The target was Gin, an inhibitor of sigma-G from Bacillales: MVFCPFCEQGVVCKAKVKRLNKVIFICDECDTVWRTPEINDKVDCEPFDIYMEKYGIRGLWSELEDINRNW

The starting antibody Fv: VH: QVQLQQSGAELVRPGTSVKISCKASGYTFTYYDMGWVKQRPGHGLEWIGDIDPDNGYTNYNEKFKGKATLTADTSSSTAYMQLSSLTSEDSAVYFCATIDFSIDYWGQGTTLTVSS VL: DIQMTQSSSSFSVSLGDRTTITCKASEDIQDLLAWFQQKPGNAPRLLISGATFLRTGVPSRFSGSGSGKDYTLSITSLQTEDVATYYCQQSRSKPYTFGGGTKLEIK

Co-folded model of the target and the binder:
């Protein structure tokens, strides 16, 4: 398990954005997204809704598949 | 070490096309988007668009739709930008750059001169 | 599109002085702001991302601050190698946009 360094409460999950066929890393408490498995505190990350908005997609967890906490 | 090596300077005639390459090394090519930025002398920086090499998804600045076409070849870790129907307004330095939410590592730039 | 404004196009500063460069966004960009340094003939270099996060290898005399629409790059104890043009850039929404640049010169 990787604990979220941003909020210090959630677990960072590996998941796939279905419509983009793109793997991301996302906190299950604060929805902070990283592009790679190197999870640093507030560097090179952004909120899930902002990430998804750039593709015209709402930041809903129903857009994710293959959610894995033990990656 | 992340490195982006761009193809060399181009001197071309109006109405032609050019394809600029950007070869990446020192990182996993499919981890980050590849962006392209235009800089004219005395003019600031303009984001042209980006491509996700993992899935081919592209985003274009509306200003450059129809002008620029972005592609990527994962087998050679190389991104390409084709500029079509060239005019003197297309004379600029063009950069490729990695995008990890923000623009990060930059290529050395490719100078394009469109001359009658 | 989000407009990024750097109100000063240039100024001269003495060596060793503190200086600030400001950047204003046309709407709230939620700290999704980067600062770049560019010297003539070179590509831009990322100094600060996320409004405040100093990138590896950038001297600690550089710092970023601000929130919402208003952001500041500060350079303490200006050095000769800091002569460059500085750009802000928002990554809140596409198209990504840059400020017009602020050229920093030594008196």
């Amino acid at each position: 398990m990787v604990f979220c360094p941003f909020c210090e409460q959630g677990v960072v999950c590996k998941a796939k954005v279905k419509r983009l066929n793109k793997v991301i890393f996302i906190c299950d408490e604060c929805d902070t997204v990283w592009r790679t498995p190197e999870i640093n505190d507030k560097v090179d990350c952004e909120p899930f809704d902002i990430y998804m908005e750039k593709y015209g997609i709402r930041g809903l967890w129903s857009e994710l598949e293959d959610i894995n906490r033990n990656w | 070490q992340v490195q982006l090596q761009q193809s060399g300077a181009e001197l071309v005639r109006p109405g032609t096309s050019v394809k600029i390459s950007c070869k990446a090394s020192g990182y996993t090519f499919t981890y980050y988007d590849m962006g392209w930025v235009k800089q004219r002398p005395g003019h600031g920086l303009e984001w042209i668009g980006d491509i996700d090499p993992d899935n081919g998804y592209t985003n274009y600045n509306e200003k450059f739709k129809g002008k620029a076409t972005l592609t990527a070849d994962t087998s050679s870790s190389t991104a390409y930008m084709q500029l079509s129907s060239l005019t003197s307004e297309d004379s600029a330095v063009y950069f490729c750059a990695t995008i990890d939410f923000s623009i990060d590592y930059w290529g050395q730039g490719t100078t394009l001169t469109v001359s009658s | 599109d989000i407009q990024m404004t750097q109100s000063s196009s240039s100024f001269s500063v003495s060596l060793g002085d503190r200086t600030t460069i400001t950047c204003k966004a046309s709407e709230d960009i939620q700290d999704l702001l980067a600062w770049f340094q560019q010297k003539p003939g070179n590509a831009p270099r990322l100094l600060i991302s996320g409004a405040t996060f100093l990138r590896t290898g950038v001297p600690s005399r550089f710092s970023g601050s601000g929130s919402g629409k208003d952001y500041t790059l500060s350079i303490t104890s200006l050095q000769t190698e800091d002569v460059a043009t500085y750009y802000c850039q928002q990554s809140r929404s596409k198209p990504y946009t840059f400020g017009g640049g602020t050229k920093l010169e030594i008196k």

The site ran across target R19 to F25, R35 to P37, K42 to P47 and the helix from I50 to Y55. Binder residues are labelled heavy or light, all others are the target's, and numbering is sequential along each chain. All structures and changes in binding described here were predicted, and none was measured. The starting Fv was the first incumbent.

## Design 1

Heavy I99->L + light F53->A was predicted to bind worse. Light F53 in CDR-L2 had rested on K42 and V43, whereas alanine reached only V43, so lost packing may have contributed. Heavy 99 gave up a faint contact with R35. Around K22, heavy D33 gained a salt bridge while heavy T30 and D54 lost their bonds.

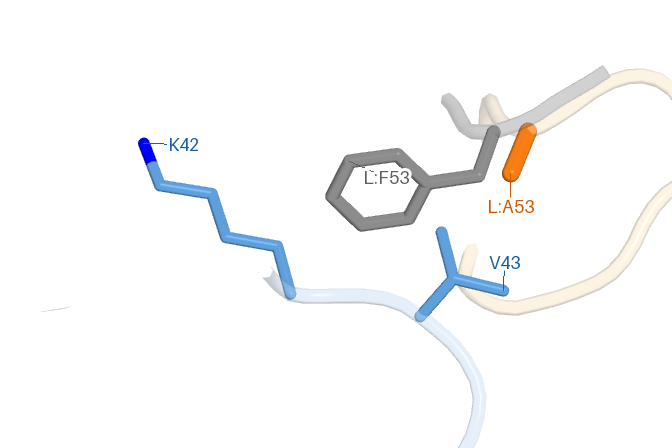
Light F53->A beside target K42 and V43, with the old side chain gray, the new one orange and target residues blue. Each close-up shows one of several predicted models, with close polar atoms joined by dashes; the text counts only contacts that most of the models share.

## Design 2

Computed binding went down with heavy Y31->H + light F53->M. In CDR-H1, histidine traded the tyrosine's packing on T36 for a backbone hydrogen bond to R35, while methionine only grazed K42 and V43. Both replacements reduced aromatic surface, and heavy T30 and D54 again let go of K22.

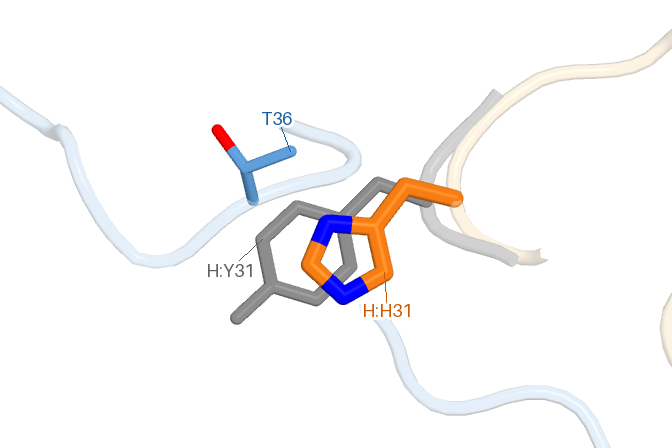
Heavy Y31->H next to target T36.

## Design 3

Heavy D100->N + light L32->Y was expected to enhance affinity and became the incumbent. Heavy D100 in CDR-H3 had put a negative charge against D44, and asparagine kept the packing without that likely repulsion. In CDR-L1, tyrosine covered E46 as well as the I50 that leucine had reached. Either or both could have helped.

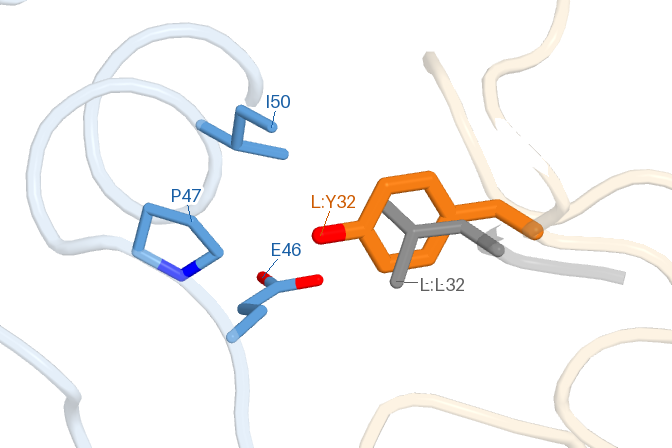
Light L32->Y with target E46, P47 and I50.

## Design 4

Heavy N55->Y + heavy N59->I was predicted to bind far worse. In CDR-H2, heavy N55 had hydrogen-bonded to the L20 backbone, but tyrosine lay against K22 instead. Isoleucine turned a marginal contact into packing on E53 and K54. The pose shifted, pulling heavy Y31 off T36 and P37, and the new contacts apparently did not compensate.

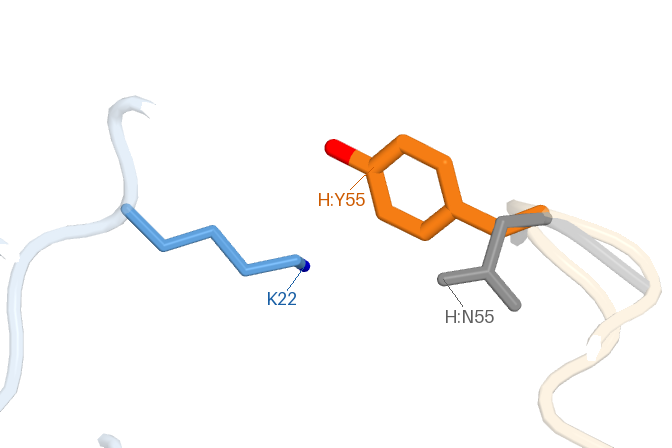
Heavy N55->Y near target K22, with the old binder laid onto the new pose.

## Design 5

With heavy D52->I + light S91->T, computed binding went up, and this design took over as incumbent. Heavy 52 exchanged a salt bridge with K22 for hydrophobic packing on Y55. Heavy D33 picked up K22 and also packed on Y55, which may have made the old aspartate dispensable. Light 91 kept its backbone hydrogen bond to K54, and light Y32 gained a hydrogen bond to E46.

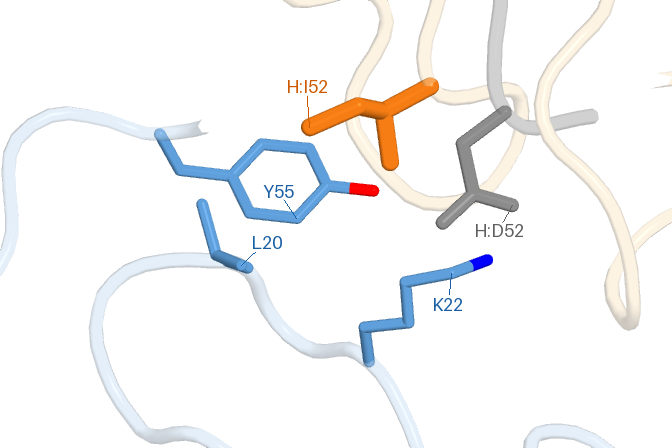
Heavy D52->I among target L20, K22 and Y55.

## Design 6

Heavy N100->Y + light T91->W was expected to reduce affinity sharply. Where asparagine had simply packed on D44, tyrosine added hydrogen bonds and spread onto R35 and T36. Tryptophan retained the backbone bond to K54. These contacts do not explain the drop, though the added bulk may have disturbed the fit: heavy D33 lost its packing on Y55, and heavy D54 lost K22.

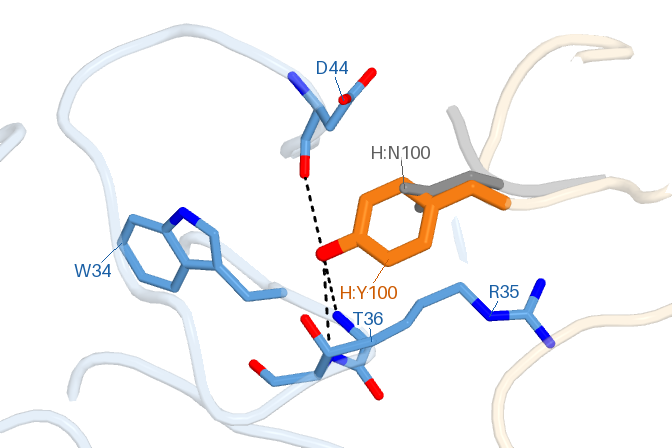
Heavy N100->Y against target W34, R35, T36 and D44.

## Design 7

Computed binding fell steeply for heavy Y31->W + light R55->Y, and no reliable pose emerged. In the incumbent, heavy Y31 lay on T36 and P37, and light R55 formed a salt bridge with D44. Tyrosine cannot supply that positive charge, and tryptophan may have fitted poorly, but the two effects could not be separated.

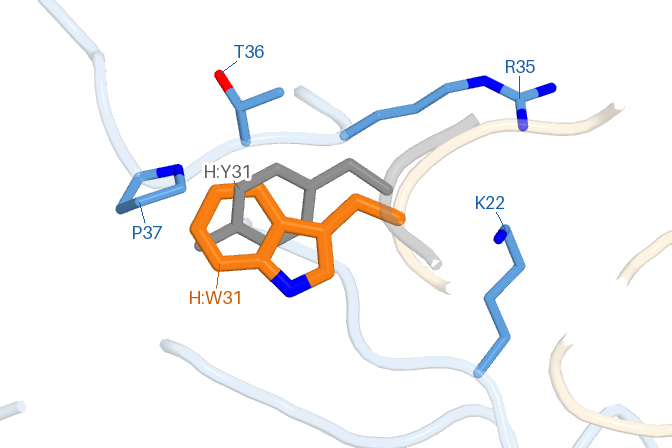
Heavy Y31->W, laid onto the earlier pose, with target K22, R35, T36 and P37.

## Design 8

Heavy D54->L + light Y96->F left predicted binding about the same, so the incumbent stayed. Leucine gave up the salt bridge to K22 and settled on N21, while heavy I52 gained packing on K22. Light 96 only brushed K54, with or without its hydroxyl. The charge at heavy 54 therefore seemed replaceable.

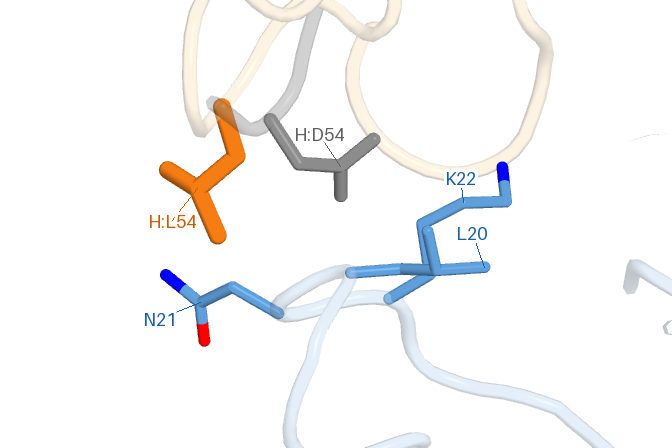
Heavy D54->L beside target L20, N21 and K22.

## Design 9

Heavy Y31->M + heavy Y32->F was predicted to bind much worse, with no dependable pose. Both tyrosines had packed on T36, and heavy Y31 also on P37. Swapping one ring for a flexible chain and removing the other's hydroxyl may have loosened the grip of CDR-H1 on this loop.

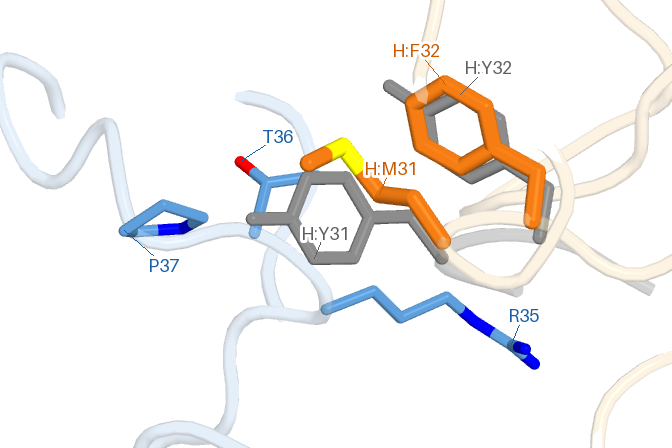
Heavy Y31->M + heavy Y32->F, laid onto the earlier pose, near target R35, T36 and P37.

## Design 10

A large loss of affinity was expected from heavy Y31->L + heavy D33->Y, and the complex could not be placed with confidence. Heavy D33 had bridged both K22 and R35 and hydrogen-bonded to Y55. A bulky neutral ring probably suited that basic spot badly, although the ring on T36 and P37 was removed too.

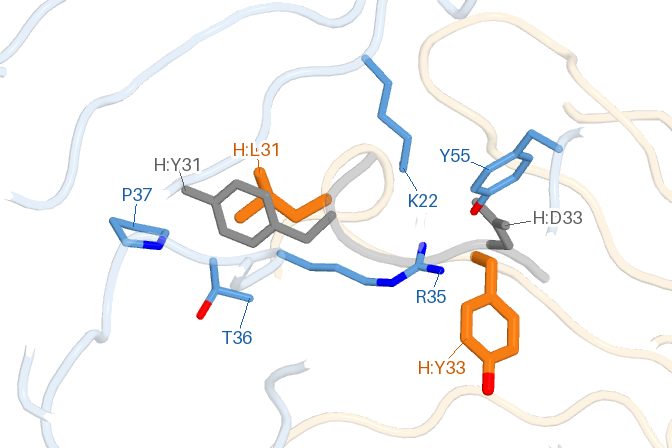
Heavy Y31->L + heavy D33->Y, laid onto the earlier pose, with target K22, R35, T36, P37 and Y55.

## Design 11

Heavy Y32->F + heavy F101->R sent computed binding far down and left the pose uncertain. Heavy F101 in CDR-H3 had lain across D44, C45 and E46. Arginine might seem a match for those acids, but the stretch may instead need a flat hydrophobic partner. The hydroxyl lost from heavy Y32, beside T36, was another possible cause.

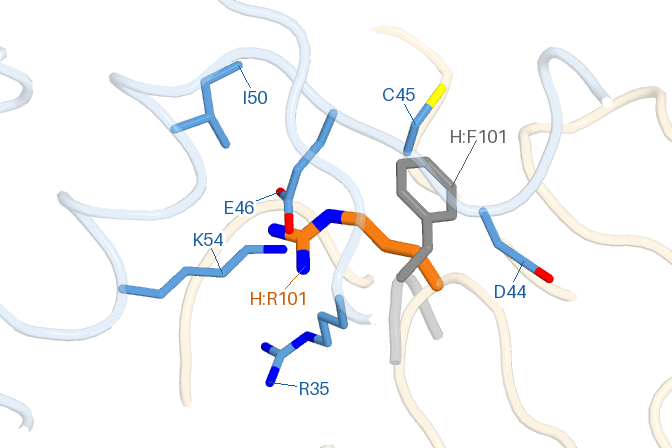
Heavy F101->R, laid onto the earlier pose, among target R35, D44, C45, E46, I50 and K54.

## Design 12

Heavy Y57->I + light Q30->F was predicted to bind worse. Both positions were peripheral. Isoleucine skimmed R19 and L20 where tyrosine had skimmed R19, and phenylalanine lost glutamine's faint contact with I50. Light R92 also stopped packing on I50, which may account for part of the decline.

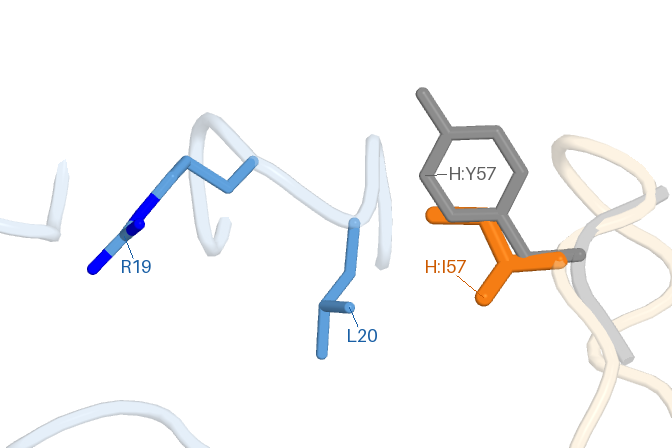
Heavy Y57->I near target R19 and L20.

## Design 13

For heavy F101->R + light R92->Y, predicted binding was far worse, and no trustworthy pose was found. Besides removing the ring on D44 to E46, this design took away an arginine in CDR-L3 that had packed on I50 and paired with E53. Tyrosine could in principle pack there but could not form the salt bridge.

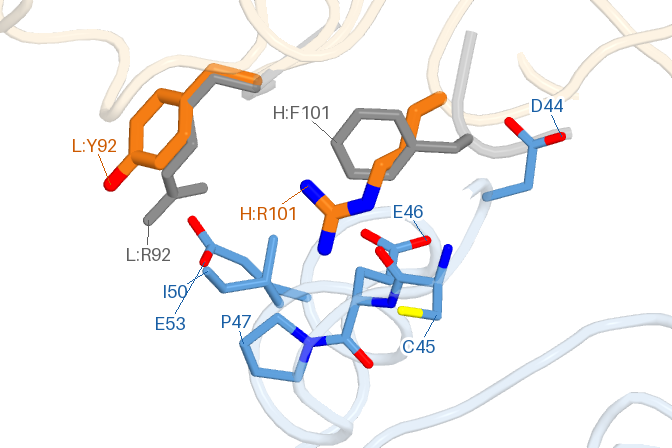
Heavy F101->R + light R92->Y, laid onto the earlier pose, with target D44 to P47, I50 and E53.

## Design 14

Heavy Y31->V + heavy F101->R was expected to reduce affinity greatly and likewise gave no convincing pose. Valine offered much less surface for T36 and P37, and the ring on D44 to E46 was gone again. Arginine at heavy 101 had now fared badly with three different partners, which implicated it without isolating it.

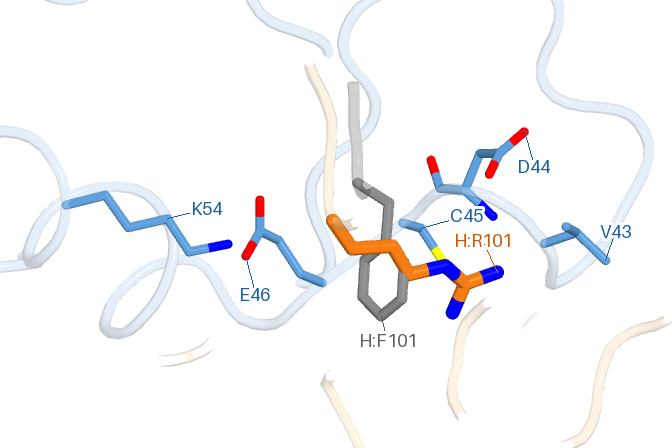
Heavy F101->R, laid onto the earlier pose, beside target V43 to E46 and K54.

## Design 15

Computed binding dropped with heavy N100->Q + light R55->K, although both replacements were conservative. Glutamine only grazed R35 and D44, where asparagine had packed on D44. Lysine kept the charge but lost the salt bridge to D44, suggesting that arginine's reach and branched tip mattered.

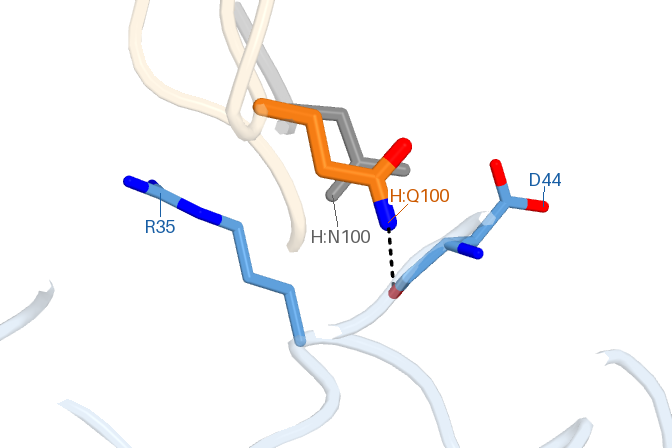
Heavy N100->Q near target R35 and D44.

## Design 16

Heavy D54->S + heavy D104->Q was predicted to bind better and became the incumbent. Serine gave up the K22 salt bridge but hydrogen-bonded to the backbone of L20 and N21, which leucine had not done in design 8. In CDR-H3, glutamine replaced a like-charge encounter with D44 by a hydrogen bond. Heavy Y31 also spread onto V23 and F25, and heavy I52 onto K22.

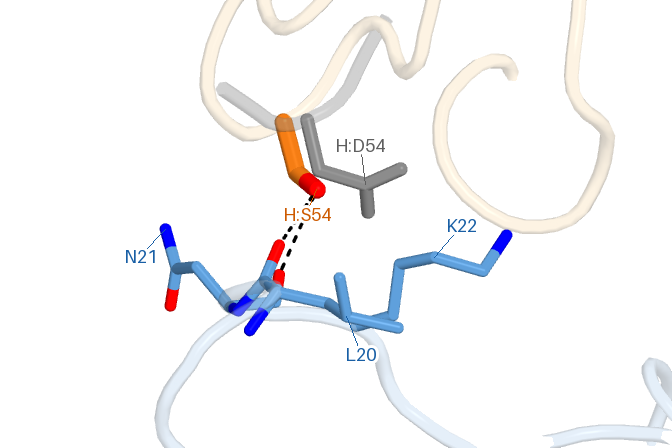
Heavy D54->S with target L20, N21 and K22.

## What the predictions favor

Design 16 was the best overall, with a confidently modelled interface and far better predicted binding than the start. It carried heavy D52->I + D54->S + D100->N + D104->Q and light L32->Y + S91->T.

Its sequence: VH: QVQLQQSGAELVRPGTSVKISCKASGYTFTYYDMGWVKQRPGHGLEWIGDIIPSNGYTNYNEKFKGKATLTADTSSSTAYMQLSSLTSEDSAVYFCATINFSIQYWGQGTTLTVSS VL: DIQMTQSSSSFSVSLGDRTTITCKASEDIQDYLAWFQQKPGNAPRLLISGATFLRTGVPSRFSGSGSGKDYTLSITSLQTEDVATYYCQQTRSKPYTFGGGTKLEIK

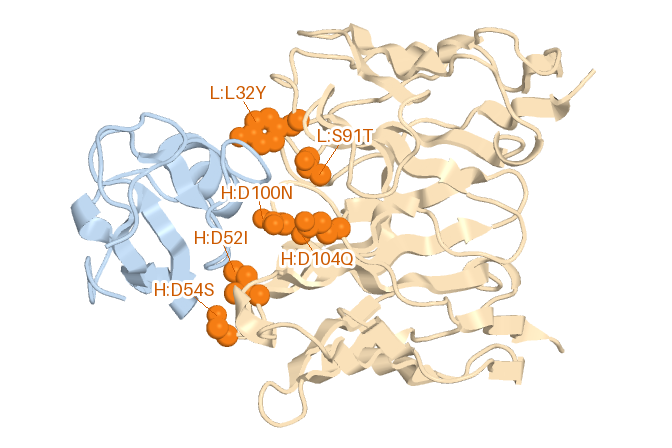
The final complex, with the target pale blue, the binder pale orange and side chains that differ from the start as orange spheres.

Replacements came in pairs, so preferences at single positions remain inferences. The predictions favored aromatic rings on the target's loops: heavy Y31 and Y32 on T36, heavy F101 across D44 to E46, and light Y32 on E46 and I50. They also favored keeping charge where it had a clear partner, with heavy D33 between K22 and R35, light R55 on D44 and light R92 on E53.

Near D44, neutral amides at heavy 100 and 104 were preferred to acids. Along L20 to K22, the favored arrangement was small polar residues at heavy 54 and 55 bonding to the backbone, beside a hydrophobic heavy 52 on K22 and Y55.

The predictions argued against trimming light F53, replacing heavy Y31, putting arginine at heavy 101, or adding large rings at heavy 33, 55 or 100 or light 91.